Researcher: The starting design is a 93-residue minibinder: SDPRVRFYRAKIAQFARELAEKKAAGAPPAEVLLAFIQLRFAKGSHERYLRFLVEMGERRGINAGNVPEYKAEIAQLERDLGAMQRVFERDMQ

Its target is a PTS EIIA type-2 domain-containing protein from Enterococcus: MKVLEVLHTDRVDLVLEAKSKEETIKKMASLFAKGALLTDEQAFVSAVLEREVHSTTGVGNGIAIPHGKSTAVKEPAIAFARLTEEVEWQSLDEKPVSLVVMLAIPDSEQGNTHLSILSEIAIKLMDDEVIIKLNEAKNAAEIVEILG

How does the binder sit?

Modeller: All structures and binding outcomes here are computed predictions, not measurements. Binder helix 2 lays L33, I37, R40 and F41 across a largely hydrophobic target surface including V59, L115, L118, A122 and M126, while its R48 pairs with target D128. Helix 1 meets the target's L92–K95 loop, and helix 3 rests on target S119 and I123.

Researcher: With that as the baseline, what does E31L/I37L in helix 2 do?

Modeller: Predicted binding is about the same, so the baseline stays. Position 31 remains peripheral, grazing target H67 instead of H54. Leucine at 37 keeps isoleucine's contacts with target A122 and M126 but loses V59.

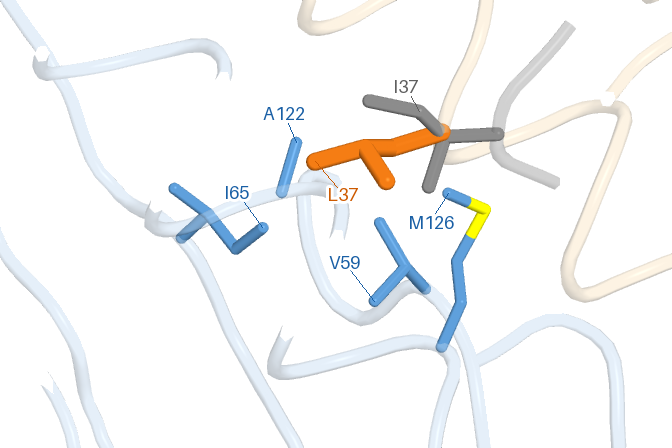
I37L is shown with target V59, I65, A122 and M126, the old side chain in gray, the new in orange and target residues in blue. The close-ups each come from a single predicted structure, whose polar contacts are dashed; the description keeps to bonds found in a majority of the models.

Researcher: And R4Q, in helix 1?

Modeller: Predicted affinity hardly moves. Glutamine removes a positive charge close to target K95, which suggests that this repulsion costs little.

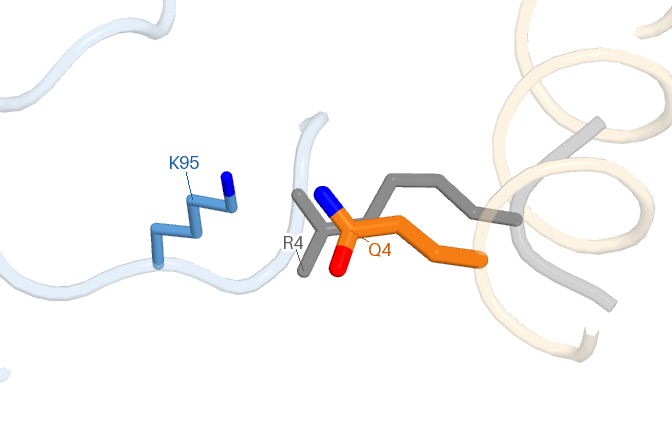
R4Q is shown beside target K95.

Researcher: What about K11Y/M92S, in helices 1 and 3?

Modeller: The variant is expected to bind much like the baseline. Position 11 trades a salt bridge with target E94 for packing against L92, while the shorter serine only brushes target S119. The effects may be small or may cancel.

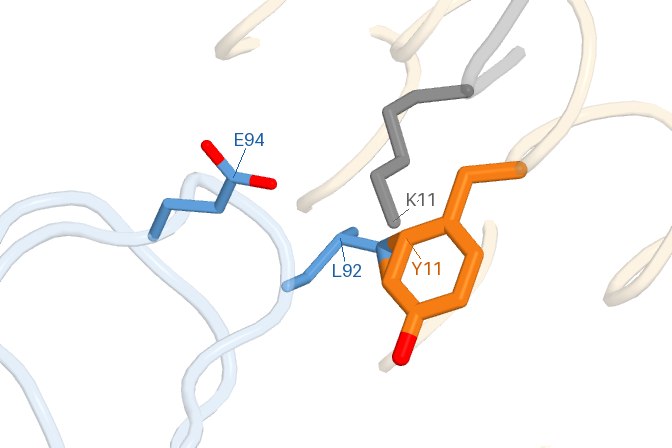
K11Y is shown with target L92 and E94.

Researcher: What happens with L34W, in helix 2?

Modeller: Predicted binding is far stronger, and this becomes the baseline. Leucine only skims the target, whereas tryptophan settles against its T57, V59, I65, H67 and L118. The broad indole ring probably fills space that leucine leaves open.

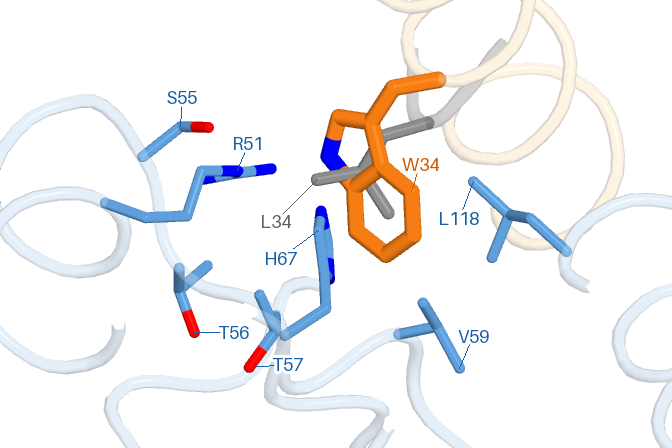
L34W is shown with target residues including T57, V59, H67 and L118.

Researcher: How does K11W fare?

Modeller: Predicted affinity decreases sharply, so lysine stays. Tryptophan leans on target L92, which lysine now scarcely reaches, and binder P29 leaves target L115. These contacts don't explain so large a drop, especially as tyrosine is tolerated in K11Y/M92S.

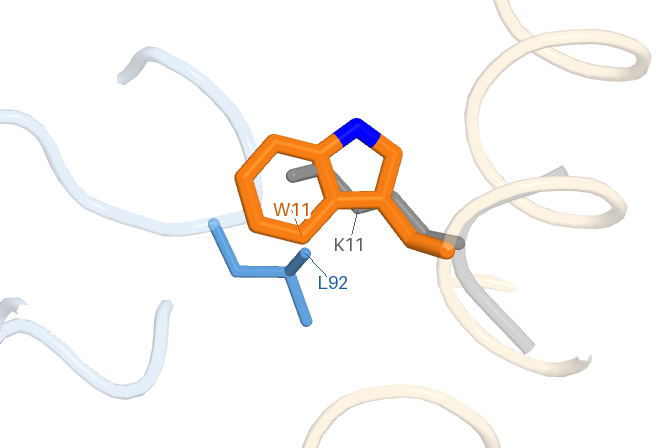
K11W is shown beside target L92.

Researcher: And P29F, early in helix 2?

Modeller: Predicted binding is weaker. Both side chains contact target L115, but binder L33 loses target L118. Replacing compact, rigid proline may shift how the helix sits.

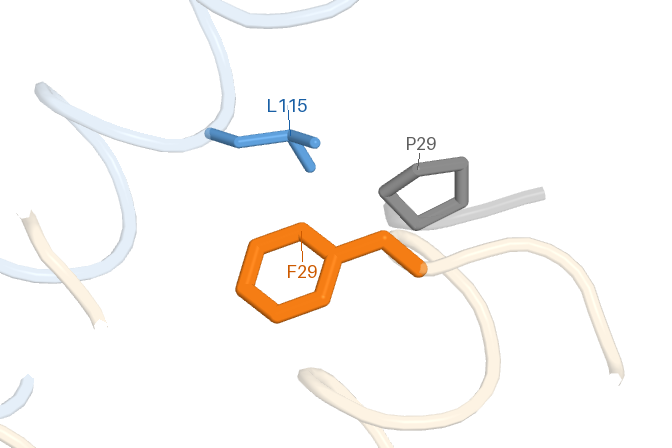
P29F is shown beside target L115.

Researcher: What does R40L/R48T do, further along that helix?

Modeller: It is expected to reduce affinity greatly. Leucine keeps the contact with target M126, but threonine offers only a hydrogen bond to target D128, where arginine forms a salt bridge and also lies against target N61. Losing the charge pair is a plausible cause, though neither edit is isolated.

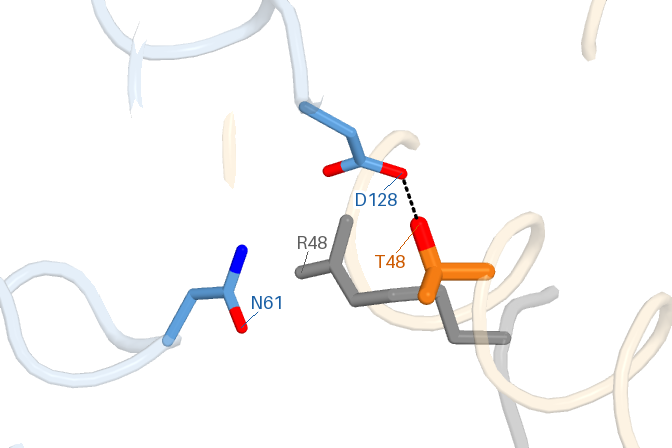
R48T is shown with target N61 and D128.

Researcher: What about A30F, also in helix 2?

Modeller: Predicted affinity is essentially unchanged, so alanine stays. It just reaches target H114 and L115, while phenylalanine engages both, plus H67, I105 and L118. Extra contact alone evidently doesn't guarantee a gain.

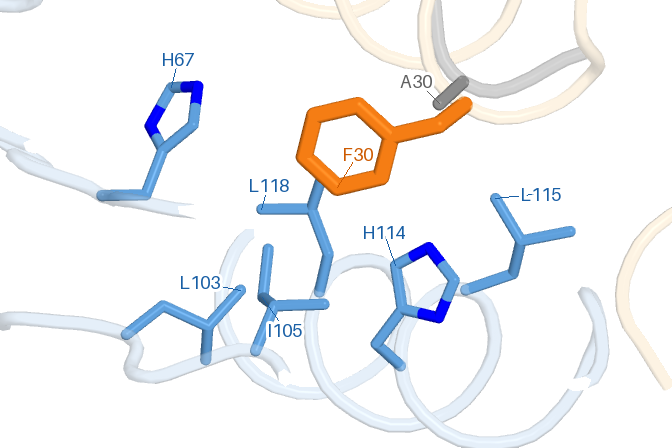
A30F is shown with target H67, L103, I105, H114, L115 and L118.

Researcher: And R40P?

Modeller: Predicted binding is far weaker. Either residue touches target M126, so the likely cause is the backbone: proline lacks the amide hydrogen needed within a helix and may distort helix 2.

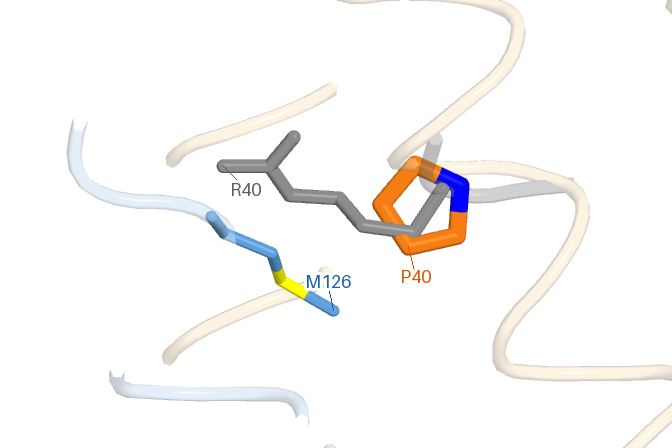
R40P is shown beside target M126.

Researcher: How about F88L, in helix 3?

Modeller: Predicted affinity increases, making L34W/F88L the baseline. Phenylalanine sits on target S119 and I123, whereas leucine sits on I123 and M126. Binder Q85 also gains target I123, although binder P29 and Q38 lose contacts. The smaller side chain may fit this hydrophobic stretch more comfortably.

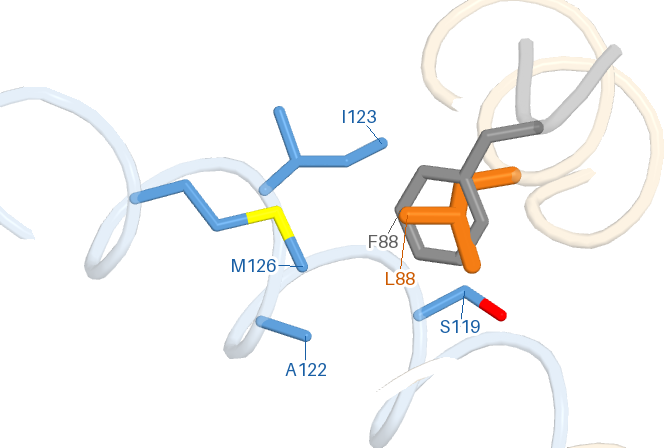
F88L is shown with target S119, A122, I123 and M126.

Researcher: What comes of F7V/I37R, in helices 1 and 2?

Modeller: Predicted binding is much weaker, and the binder cannot be placed reliably. In the baseline, F7 covers target L92, D93 and E94, and I37 meets target L118 and A122. Burying arginine's charge there is probably costly, but losing the aromatic ring could contribute.

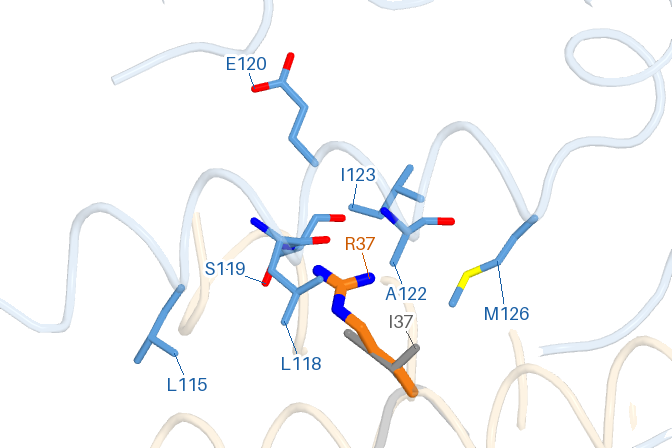
I37R, with the variant laid onto the baseline's pose, is shown with target residues including L118 and A122.

Researcher: And L33Y/I37L?

Modeller: Predicted affinity decreases steeply. Tyrosine retains target L115 and L118 and adds a hydrogen bond to S119, while position 37 keeps its partners and binder F41 loses target L125. Since E31L/I37L is tolerated, tyrosine's bulk is the likelier problem, though the contacts don't show it.

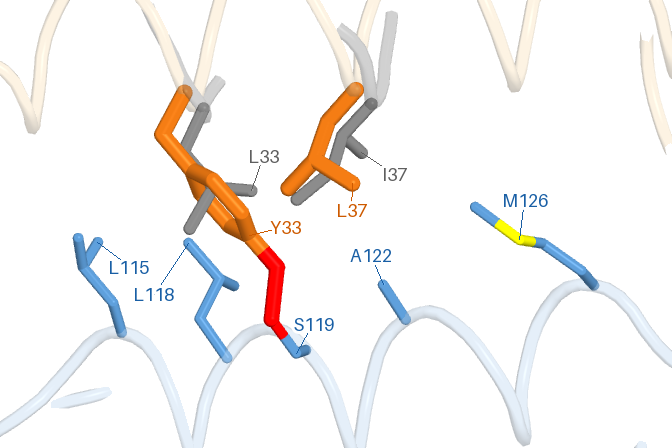
L33Y/I37L is shown with target L115, L118, S119, A122 and M126.

Researcher: What does F41A/E89D do, in helices 2 and 3?

Modeller: The pair is expected to reduce affinity severely, leaving no trustworthy bound arrangement. Baseline F41 nestles against target V59, L125 and M126, whereas E89 only grazes target I123. Removing the ring probably matters more, but the edits aren't separated.

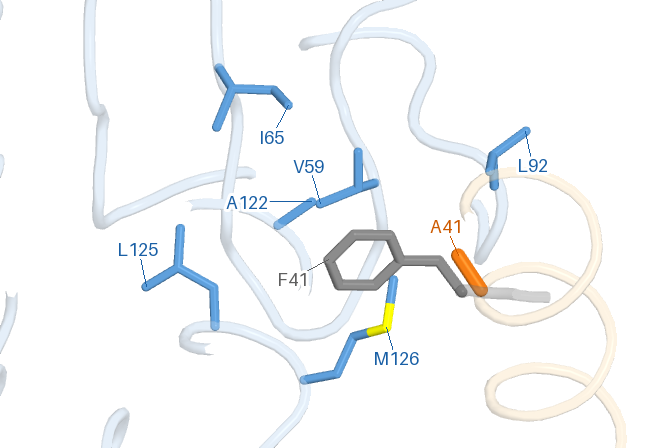
F41A is shown with target residues including V59, L125 and M126.

Researcher: What about I37L alone?

Modeller: Predicted binding is comparable, so isoleucine stays. Both isomers contact target L118 and A122. Binder W34, F41 and M92 lose target I65, L125 and I123, respectively, at little apparent cost. This points to L33Y, alone or in combination, as the liability in L33Y/I37L.

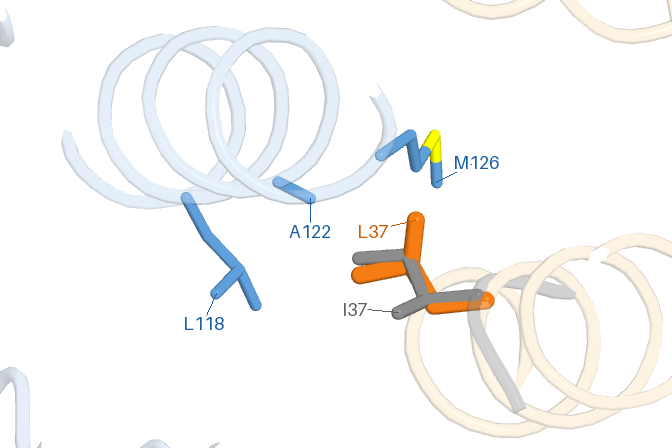
I37L is shown with target L118, A122 and M126.

Researcher: And F15G, in helix 1?

Modeller: Expected affinity stays about level. Glycine gives up the ring's contact with target L92, while binder Q38 gains a hydrogen bond to the backbone of target T56. The ring seems dispensable, but the edit isn't carried forward.

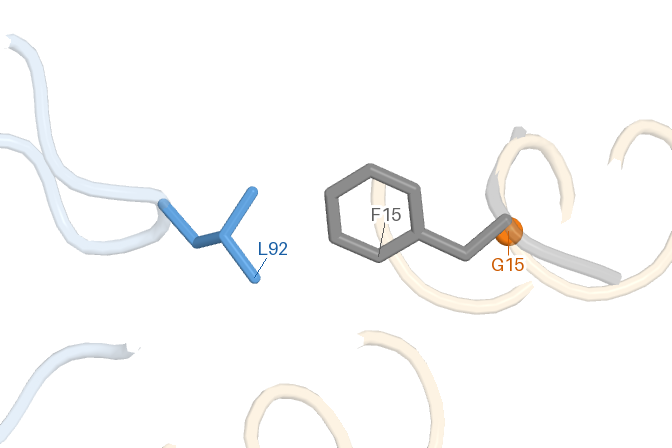
F15G is shown beside target L92.

Researcher: How does R40Y/D91V fare, in helices 2 and 3?

Modeller: It is expected to enhance affinity, and both edits join the baseline. Tyrosine keeps arginine's contact with target M126 and adds A122. Aspartate merely skirts target S116 and S119, whereas valine presses against L115 and S119. Binder L88 also shifts from target M126 to S119. Uncharged side chains plausibly suit this largely nonpolar helix face, though neither edit can be credited alone.

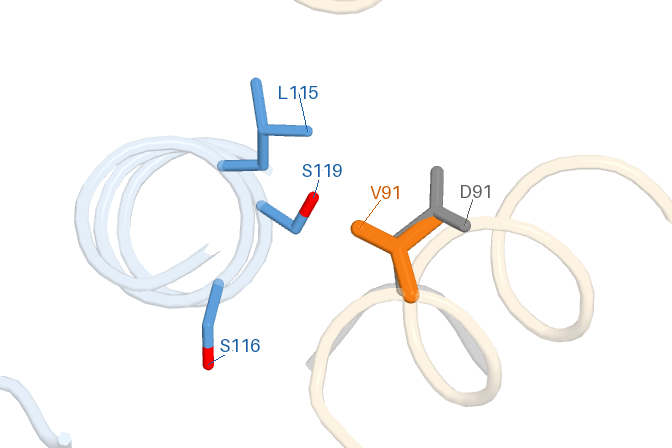
D91V is shown with target L115, S116 and S119.

Researcher: What about Q38K/Q85R, in the same helices?

Modeller: Predicted affinity shows little change, so neither edit is kept. Lysine rests on target L92, which glutamine only brushes, and position 85 contacts target I123 either way. Neither new charge forms a salt bridge with the target.

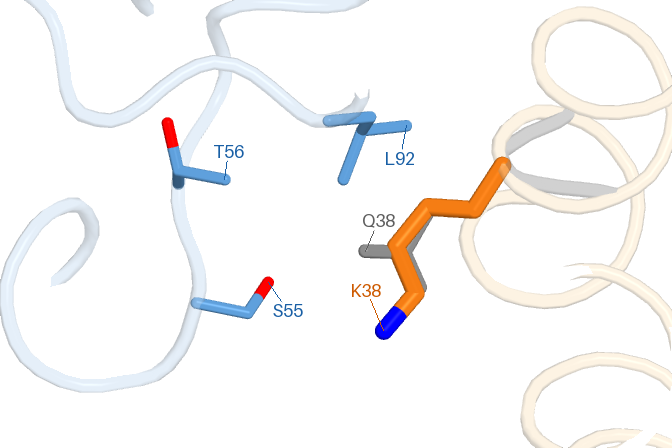
Q38K is shown with target S55, T56 and L92.

Researcher: Which design is best overall?

Modeller: L34W/R40Y/F88L/D91V, with a confidently modelled interface and far stronger predicted binding than the start. Its sequence is: SDPRVRFYRAKIAQFARELAEKKAAGAPPAEVLWAFIQLYFAKGSHERYLRFLVEMGERRGINAGNVPEYKAEIAQLERDLGAMQRVLERVMQ

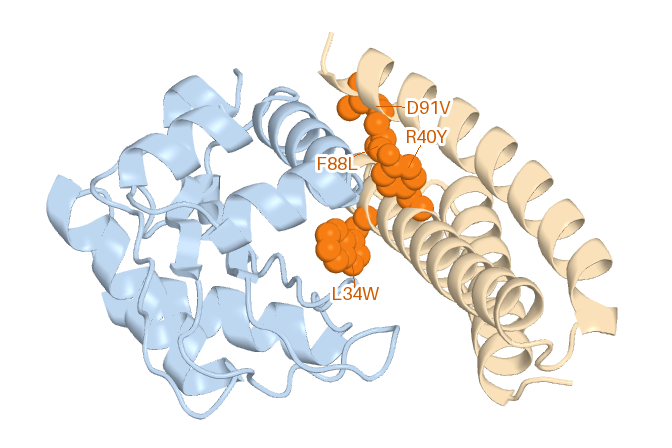
The final complex shows the target in pale blue, the binder in pale orange and the side chains that differ from the start as orange spheres.

Researcher: So what does this target want from a binder?

Modeller: The predictions favor a hydrophobic face on helix 2, above all tryptophan at 34 against target T57, V59 and H67. Around it they favor leucine at 33, isoleucine or leucine at 37, and phenylalanine at 41 over target V59, L125 and M126, with arginine at 48 pairing with target D128. On helix 3 they prefer leucine to phenylalanine at 88, beside target I123, and valine at 91 together with helix 2's tyrosine at 40.

They disfavor proline at binder position 40, tryptophan at 11 and phenylalanine at 29. Paired edits also caution, less directly, against charge at 37, tyrosine at 33, and shortening 41 or 48. Added bulk is favored only in particular places, and more contacts need not mean higher predicted affinity.